The target is an alphaproteobacterial protein annotated as containing a DNA polymerase III beta sliding clamp N-terminal domain.

Target sequence: MELIVGARRITPSAIHRIAGGVTATLRGDALISLLDATFHGAGTIELSGGDLDRRPMDVAAIEMTGGETIVTLLCGGPAKPLM

Starting antibody Fv: VH: EVQLVESGGGLVQPGGSLRLSCAASGFTLNLHLINWVRQAPGKGLEWVGEILSIGDLTTTHYAESVKGRFTISRDDSKNSLYLQMNSLKTEDTAVYYCARLNFGPYGNPDPNPYKAPWGQGTTVTVSS VL: DIVMTQTPLSLSVTPGQPASISCKSSQSLVNGSGRTYLNWVLQKPGQSPQRLIYEASNRDSGVPDRFSGSGSGTDFTLKISRVEAEDVGVYYCMQTLKLTTFGQGTKLEIK

Computed backbone of the complex, before any changes:
């Protein structure tokens, strides 16, 4: 599975399915791009592959450990059901 | 308690330099987007710039009116950020605030991810 | 830059009466996931600004329920159902979808 942030494809160093989304391990420019899209929201965050393919994602949590960052991404905007 | 406190304002001549500080308490600056906003006497709010740091990576953005003259930096060991102002002009005279303006996940260990603190402001006067 | 236009720029209200402030953006403030990047900020006389409303319609903690925000896309409204003396100040809309911009402000006074 990959992340799509705007037009950019990002391969996390690890990605795991959870209820309603994924956890992704990111670093470097990929992490900056994701967080910029989160705080400003001008870009879209989507998952490529799996049963949540092309679903809009929001960053729900961030945890930094040992130079790596684990990001929790959940599906669906606040007003739309998952399809 | 989540707080921001500005300091370092003062009187400076046109063309001079000044460095403002913004100290955070109750949360770490890491992973938060922090803004500088200014207000000229009797005027509205004007965004000046922003900084986001993630570990040792940093991104900044600036208003066109200050780009090339102002620089925002962070010192995570002091949980503080700075606004370096160079080539100051009389139109830079304002109260300067630091603030969390953006919403979103702020990551661990932020206990209050939806708080939007503003500092009390520090006054910069650029005058001959 | 996203231009934020407030109307009116000044508002004089009898205590206990409603007030309404309009904010229009030059671009939609809704992102691809349906979140709205509009906030309302109040600056009381002699004080720092403080956020009242986030994501167009959510009151911040401690904001009285007489304040409400509504709207989507480019058109937004802040309403005060019954104005009180403590509500005086300058109200700003602001967007954070892109680099932050503020409206001109609306000065609320008691007449």
């Amino acid at each position: 599975m990959e992340l799509i942030v705007g037009a950019r494809r990002i391969t996390p160093s690890a990605i795991h399915r959870i209820a309603g989304g994924v956890t992704a391990t990111l670093r470097g420019d990929a992490l900056i791009s994701l967080l910029d899209a989160t705080f400003h929201g001008a870009g879209t965050i989507e998952l490529s592959g799996g049963d949540l393919d092309r679903r809009p994602m929001d960053v729900a949590a961030i945890e930094m450990t040992g130079g790596e960052t684990i990001v929790t991404l959940l599906c669906g905007g606040p007003a739309k059901p998952l399809m | 308690e989540v707080q921001l406190v500005e300091s370092g304002g003062g009187l400076v001549q046109p063309g001079g330099s000044l460095r403002l500080s913004c100290a955070a308490s109750g949360f770490t600056l890491n992973l938060h987007l922090i803004n500088w906003v200014r207000q000229a006497p009797g005027k509205g709010l004007e965004w000046v710039g922003e900084i986001l740091s993630i570990g040792d990576l940093t991104t900044t953005h600036y208003a066109e009116s200050v780009k090339g003259r102002f620089t925002i930096s962070r010192d995570d060991s002091k949980n503080s950020l700075y606004l370096q102002m160079n080539s100051l002009k009389t139109e830079d005279t304002a109260v300067y605030y630091c603030a969390r303006l953006n919403f979103g996940p702020y990551g661990n260990p932020d206990p209050n991810p939806y708080k939007a603190p503003w500092g009390q402001g520090t006054t910069v006067t650029v005058s001959s | 830059d996203i231009v934020m236009t407030q109307t009116p720029l000044s508002l004089s209200v009898t205590p206990g009466q409603p007030a309404s402030i309009s904010c229009k953006s030059s671009q939609s403030l809704v992102n691809g996931s349906g979140r709205t990047y509009l906030n309302w900020v109040l600056q009381k006389p002699g004080q720092s600004p403080q956020r009242l409303i986030y994501e167009a319609s959510n009151r911040d903690s401690g904001v009285p329920d007489r304040f409400s925000g509504s709207g989507s896309g480019t058109d937004f409204t802040l309403k005060i159902s019954r104005v009180e003396a403590e509500d005086v100040g300058v109200y700003y809309c602001m967007q954070t979808l892109k680099l932050t911009t503020f409206g001109q402000g609306t000065k609320l006074e008691i007449k």

The site spans a helix ending at Phe39, the His40–Ala42 loop, the Asp58–Met64 strand and the C-terminal loop. Antibody residues carry H: (heavy) or L: (light), target residues have no prefix, and numbering is sequential along each chain. All structures, and all gains, losses and ties in binding, are computational estimates rather than measurements. Each design is built on the best so far, called the reference.

## Design 1

H:F103I + H:Y106W + L:Y37T replaces two rings touching Phe39, the first only lightly, and a tyrosine hydrogen-bonded to the Thr38 backbone. Compared with the reference, this set is predicted to preserve affinity and is not kept. H:Trp106 meets Ala60 and the Ile62 backbone, perhaps offsetting the contacts lost at L:Thr37.

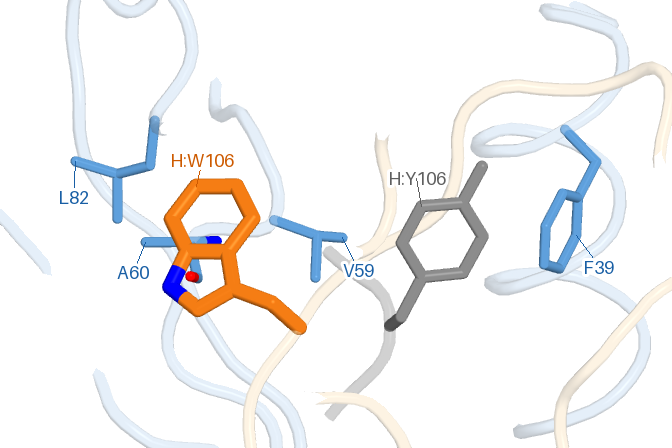
H:Y106W near Phe39 and Ala60, with the old side chain gray, the new one orange and target residues blue. Here and below, any dashes link polar atoms that lie close in one sampled model; the text follows the consensus of the predictions, so the two can differ.

## Design 2

H:G55S + L:G32E replaces one glycine with no steady contact and another grazing Pro56. Following these replacements, the antibody is expected to bind as strongly as before, so the reference stands. L:Glu32 forms a salt bridge with Lys80, but repulsion from nearby Glu46 may cancel the benefit.

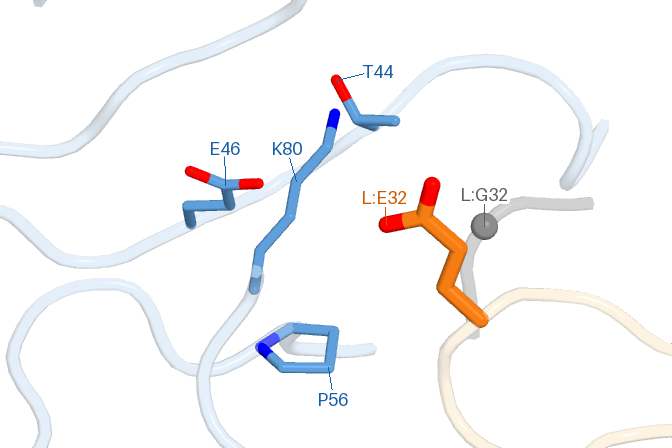
L:G32E with Thr44, Glu46, Pro56 and Lys80.

## Design 3

H:H32Y + L:L97S + L:L99Q changes residues that respectively brush Phe39, cover Gly41 and Ala42, and skim His40. The modelled complex appears as stable as the reference, which stays. L:Ser97 trades packing for backbone hydrogen bonds to the same residues, plausibly an even exchange.

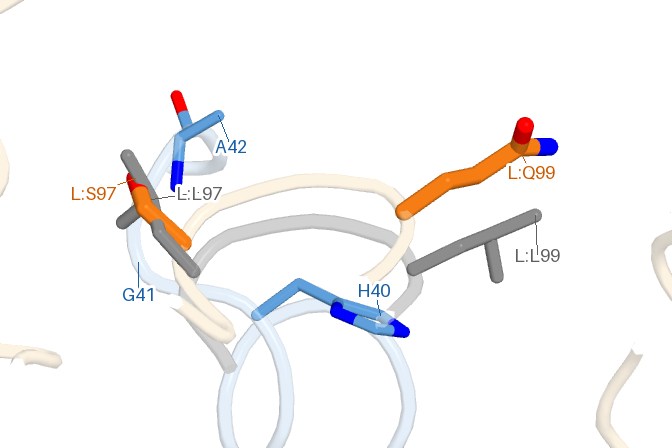
L:L97S + L:L99Q beside His40, Gly41 and Ala42.

## Design 4

H:N108R + L:S33R + L:Y37F alters hydrogen-bond partners of Ile62, Asp58 and Thr38, respectively. The combination has no appreciable effect on predicted binding and is set aside. L:Arg33 makes a salt bridge with Asp58, which may compensate for the lost bonds to Ile62 and Thr38.

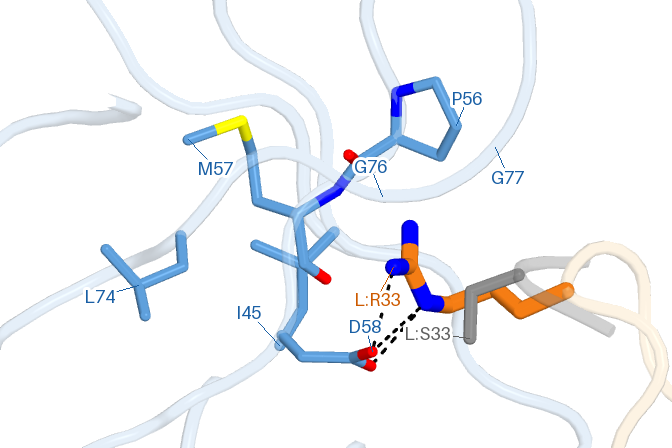
L:S33R with Pro56, Met57 and Asp58.

## Design 5

H:N108I + L:S33T + L:L97F changes the residues bonded to Ile62 and Asp58, plus the leucine over Gly41 and Ala42. According to the structural model, this greatly increases binding, and the design becomes the reference.

L:Thr33 keeps the Asp58 bond and, with its extra methyl, nestles against Pro56, Met57 and Gly76. L:Phe97 combines packing with backbone bonds to Gly41 and Ala42, while H:Ile108 only grazes Ile62. Pairing hydrogen bonds with close packing likely helps, though no replacement is tested alone.

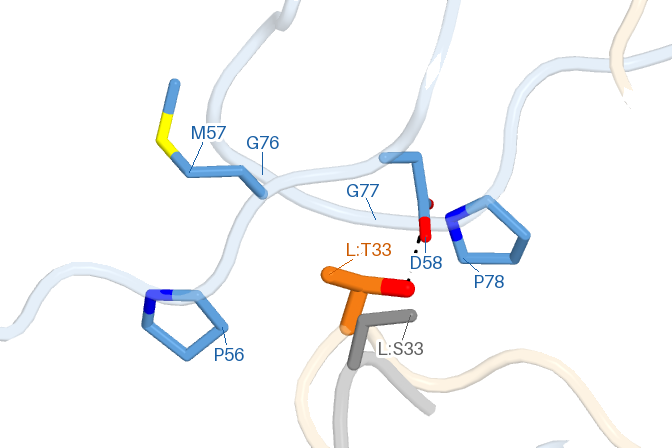
L:S33T among Pro56, Met57, Asp58 and Gly76.

## Design 6

H:T58S + L:K98D replaces a threonine skimming Ile32 and a lysine that rests on Ala42 and bonds to His40 through its backbone. In the prediction, the pair seems to help binding, and both carry forward. H:Ser58 and L:Asp98 make only glancing contacts, which do not explain the gain.

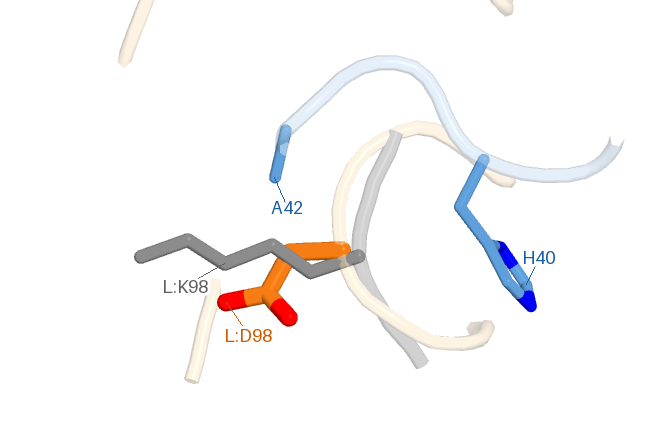
L:K98D beside His40 and Ala42.

## Design 7

H:L31Q + H:E50D + L:R35L changes a leucine on Met64, a glutamate hydrogen-bonded to His40 and an arginine brushing Thr38 and Asp58. Against the reference, the set is predicted to reduce affinity and is dropped. H:Gln31 still meets Met64 and L:Leu35 finds Pro78, but H:Asp50 loses the His40 bond, probably because it is too short.

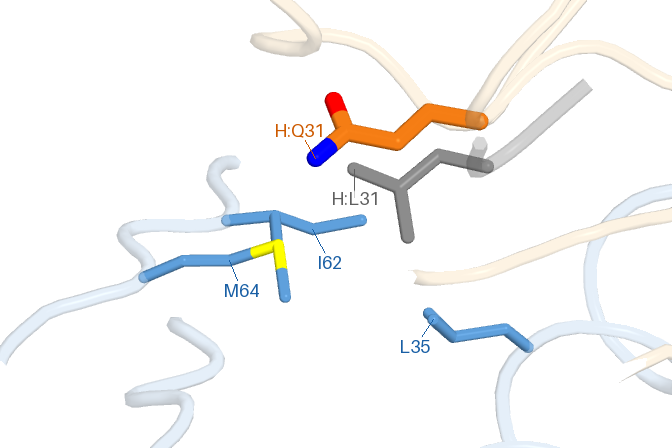
H:L31Q with Leu35, Ile62 and Met64.

## Design 8

H:E50Q + H:P109I + L:N31T alters that same glutamate, a proline grazing Ile62 and an asparagine on Gly41. Following these replacements, the antibody is expected to bind more weakly, so none is kept. H:Gln50 retains the His40 bond without placing a negative charge near Asp36, L:Thr31 stays on Gly41, and H:Ile109 has no steady contact. These changes offer no clear cause.

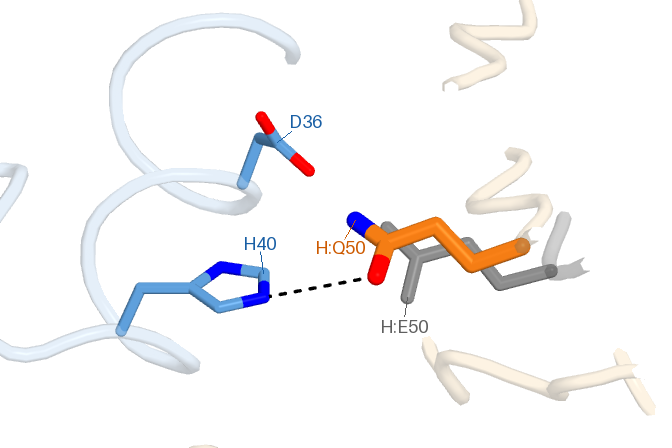
H:E50Q with Asp36 and His40.

## Design 9

H:L57K + H:G104L + L:T96Q replaces a leucine on Gly28, a glycine skimming Thr38 and Phe39, and a threonine whose backbone bonds to His40. The computed complex appears as stable as the reference, which is retained. H:Lys57 pairs with Asp29, H:Leu104 meets Phe39 and the His40 bond persists. The new salt bridge may barely repay the cost of shedding water.

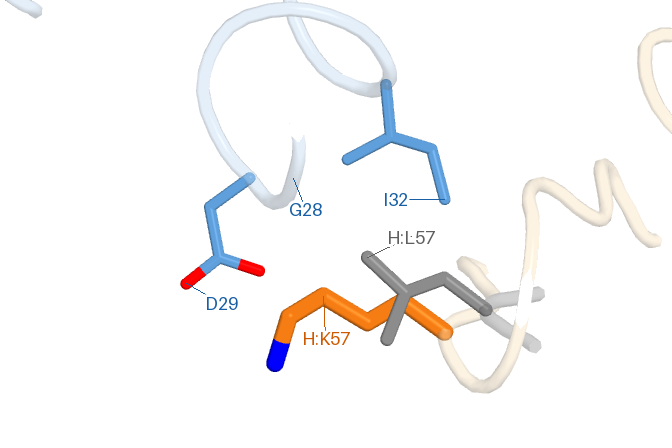
H:L57K near Gly28, Asp29 and Ile32.

## Design 10

H:G104L + H:G107F + H:P109G changes CDR-H3 residues that lightly touch Thr38, Phe39 and Ala60–Ile62. The combination improves predicted binding and becomes the reference.

H:Phe107 lies against Ile62, and H:Leu31 now reaches Leu35 and Ile62. H:Leu104 makes only faint contacts, and H:Gly109 no steady ones. Better burial of the hydrophobic strand is a plausible reason, perhaps with the new glycine letting the loop adjust.

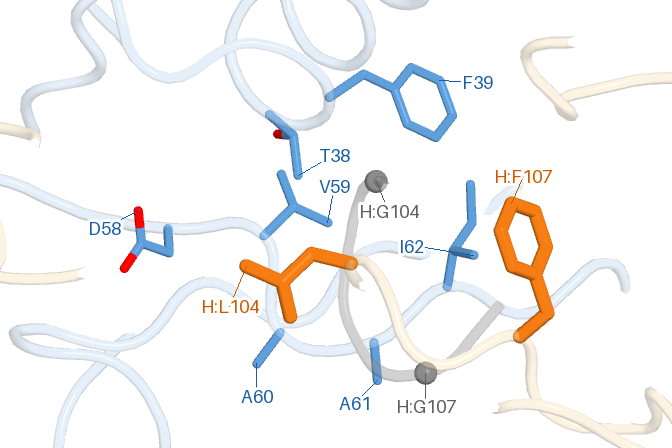
H:G107F + H:G104L with Thr38, Phe39 and Asp58–Ile62.

## Design 11

H:S58F + H:Y114V + L:F97V replaces a serine grazing Ile32, a tyrosine contacting Pro81 and bonded to the Leu82 backbone, and the ring over Gly41 and Ala42. According to the model, binding decreases sharply, and the reference stands. L:Val97 keeps its loop contacts, whereas H:Val114 releases the C-terminal loop, a likely contributor.

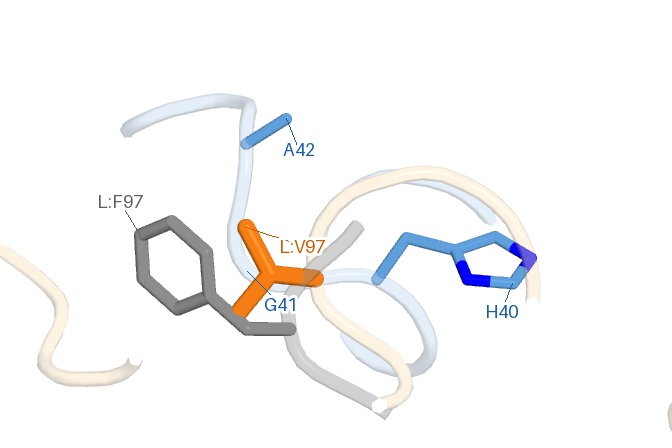
L:F97V beside His40, Gly41 and Ala42.

## Design 12

H:L33F + H:F107I + H:I108M changes side chains lying on Phe39, Ile62 and Ala61–Glu63, respectively. This set seems to hurt computed binding and is dropped. H:Phe33 adds Asp36 and His40 contacts, and H:Ile107 stays on Ile62. H:Met108 keeps a backbone bond to Ile62 but packs only against Glu63, suggesting a looser fit along the strand.

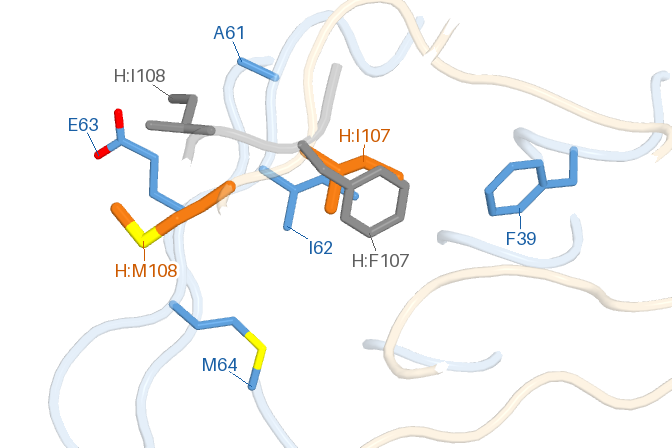
H:I108M + H:F107I with Phe39 and Ala61–Met64.

## Design 13

H:Y106G + H:F107L + L:Y37F alters a tyrosine backbone-bonded to Ala60 and Ile62, the ring on Ile62, and the tyrosine bonded to Thr38. Relative to the reference, it is predicted to reduce affinity and is not kept. H:Leu107 still covers Ile62, but the Ala60 and Thr38 bonds disappear. Since L:Y37F also occurs in a neutral design, a loosened CDR-H3 may matter more.

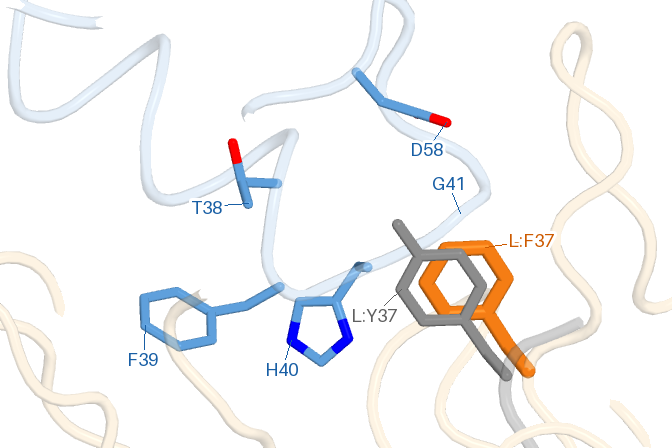
L:Y37F alongside Thr38–Gly41.

## Design 14

H:L52Y + L:T33L + L:N58D replaces a leucine on Ile32, Leu35 and Phe39, the threonine bonded to Asp58, and an asparagine skimming Ala79 and Lys80. Following these replacements, the antibody is expected to bind far more weakly, so the reference stays. H:Tyr52 gains an Asp36 bond but leaves Ile32, while L:Leu33, lacking a hydroxyl, loses the Asp58 bond. Either could contribute.

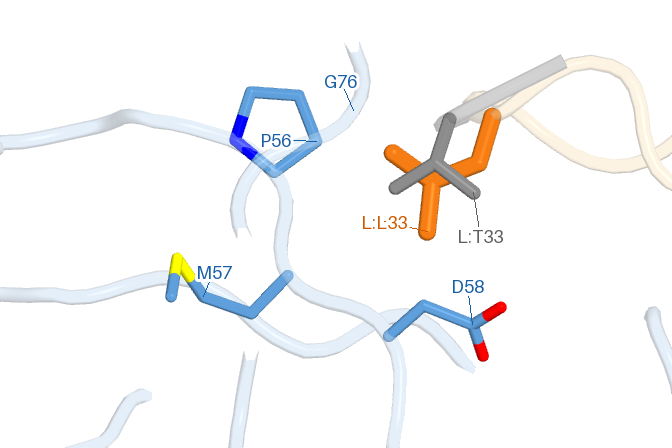
L:T33L with Pro56, Met57, Asp58 and Gly76.

## Design 15

H:I108P + L:G32S + L:F97Y changes the isoleucine backbone-bonded to Ile62, a glycine grazing Pro56 and the ring over Gly41 and Ala42. The modelled complex appears less stable than the reference and is set aside. L:Ser32 meets Pro56 and L:Tyr97 preserves its contacts. H:Pro108 has no amide hydrogen and loses the Ile62 bond, possibly disturbing the pairing with the strand.

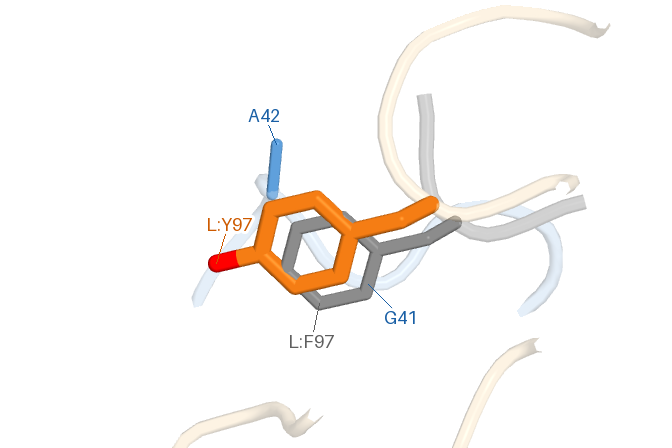
L:F97Y beside Gly41 and Ala42.

## Design 16

H:L104N + L:T33Q + L:L99H replaces a leucine brushing helix and strand, the threonine against Pro56–Asp58 and Gly76, and a leucine backbone-bonded to His40. The set weakens predicted binding and is dropped. H:Asn104 gains a Thr38 bond, but L:Gln33 retains only packing against Asp58 and L:His99 loses its bond. These losses probably outweigh the gain.

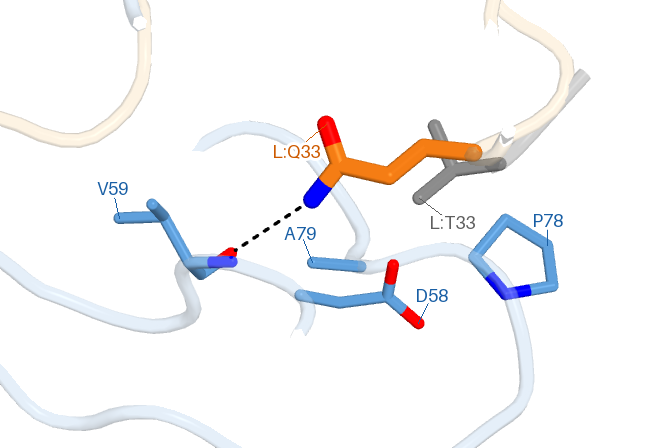
L:T33Q near Asp58, Val59, Pro78 and Ala79, with the old binder laid onto the new pose.

## The best design

Design 10 ranks highest, with predicted binding far stronger than the start. It carries H:T58S + H:G104L + H:G107F + H:N108I + H:P109G + L:S33T + L:L97F + L:K98D.

Final sequence: VH: EVQLVESGGGLVQPGGSLRLSCAASGFTLNLHLINWVRQAPGKGLEWVGEILSIGDLSTTHYAESVKGRFTISRDDSKNSLYLQMNSLKTEDTAVYYCARLNFLPYFIGDPNPYKAPWGQGTTVTVSS VL: DIVMTQTPLSLSVTPGQPASISCKSSQSLVNGTGRTYLNWVLQKPGQSPQRLIYEASNRDSGVPDRFSGSGSGTDFTLKISRVEAEDVGVYYCMQTFDLTTFGQGTKLEIK

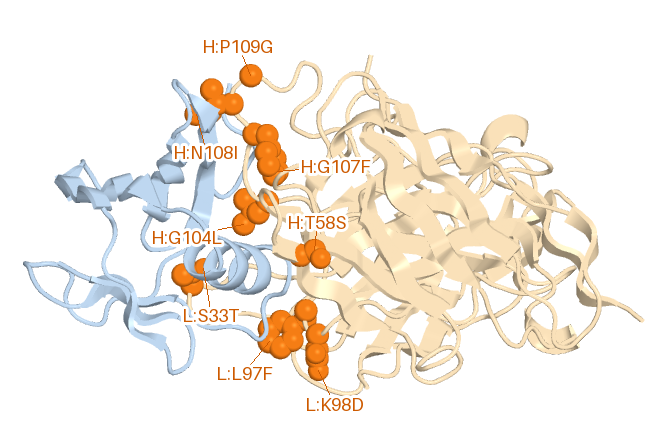
The final complex, with the target pale blue, the binder pale orange and side chains differing from the start as orange spheres.

## What the target favors

Because replacements come in groups, preferences at single positions are inferences. The predictions favor aliphatic side chains at H:31, H:33, H:52 and H:54 over the hydrophobic helix face. Along the strand, they favor H:Tyr106, H:Phe107 and H:Ile108, which together combine packing with backbone pairing around Ile62. H:Tyr114 offers a ring and a hydroxyl at the C-terminal loop.

Around His40–Ala42, the preferred arrangement has H:Glu50 reaching the histidine and L:Phe97 covering the loop. Beside Asp58, it has a small, branched hydrogen-bonding side chain, L:Thr33.

The predictions argue against leucine or glutamine at L:33, tyrosine at H:52, a small residue at H:114, and glycine at H:106 or proline at H:108. Designs whose replacements add salt bridges only tie, so snug packing with intact hydrogen bonds looks more useful here than extra charge pairs.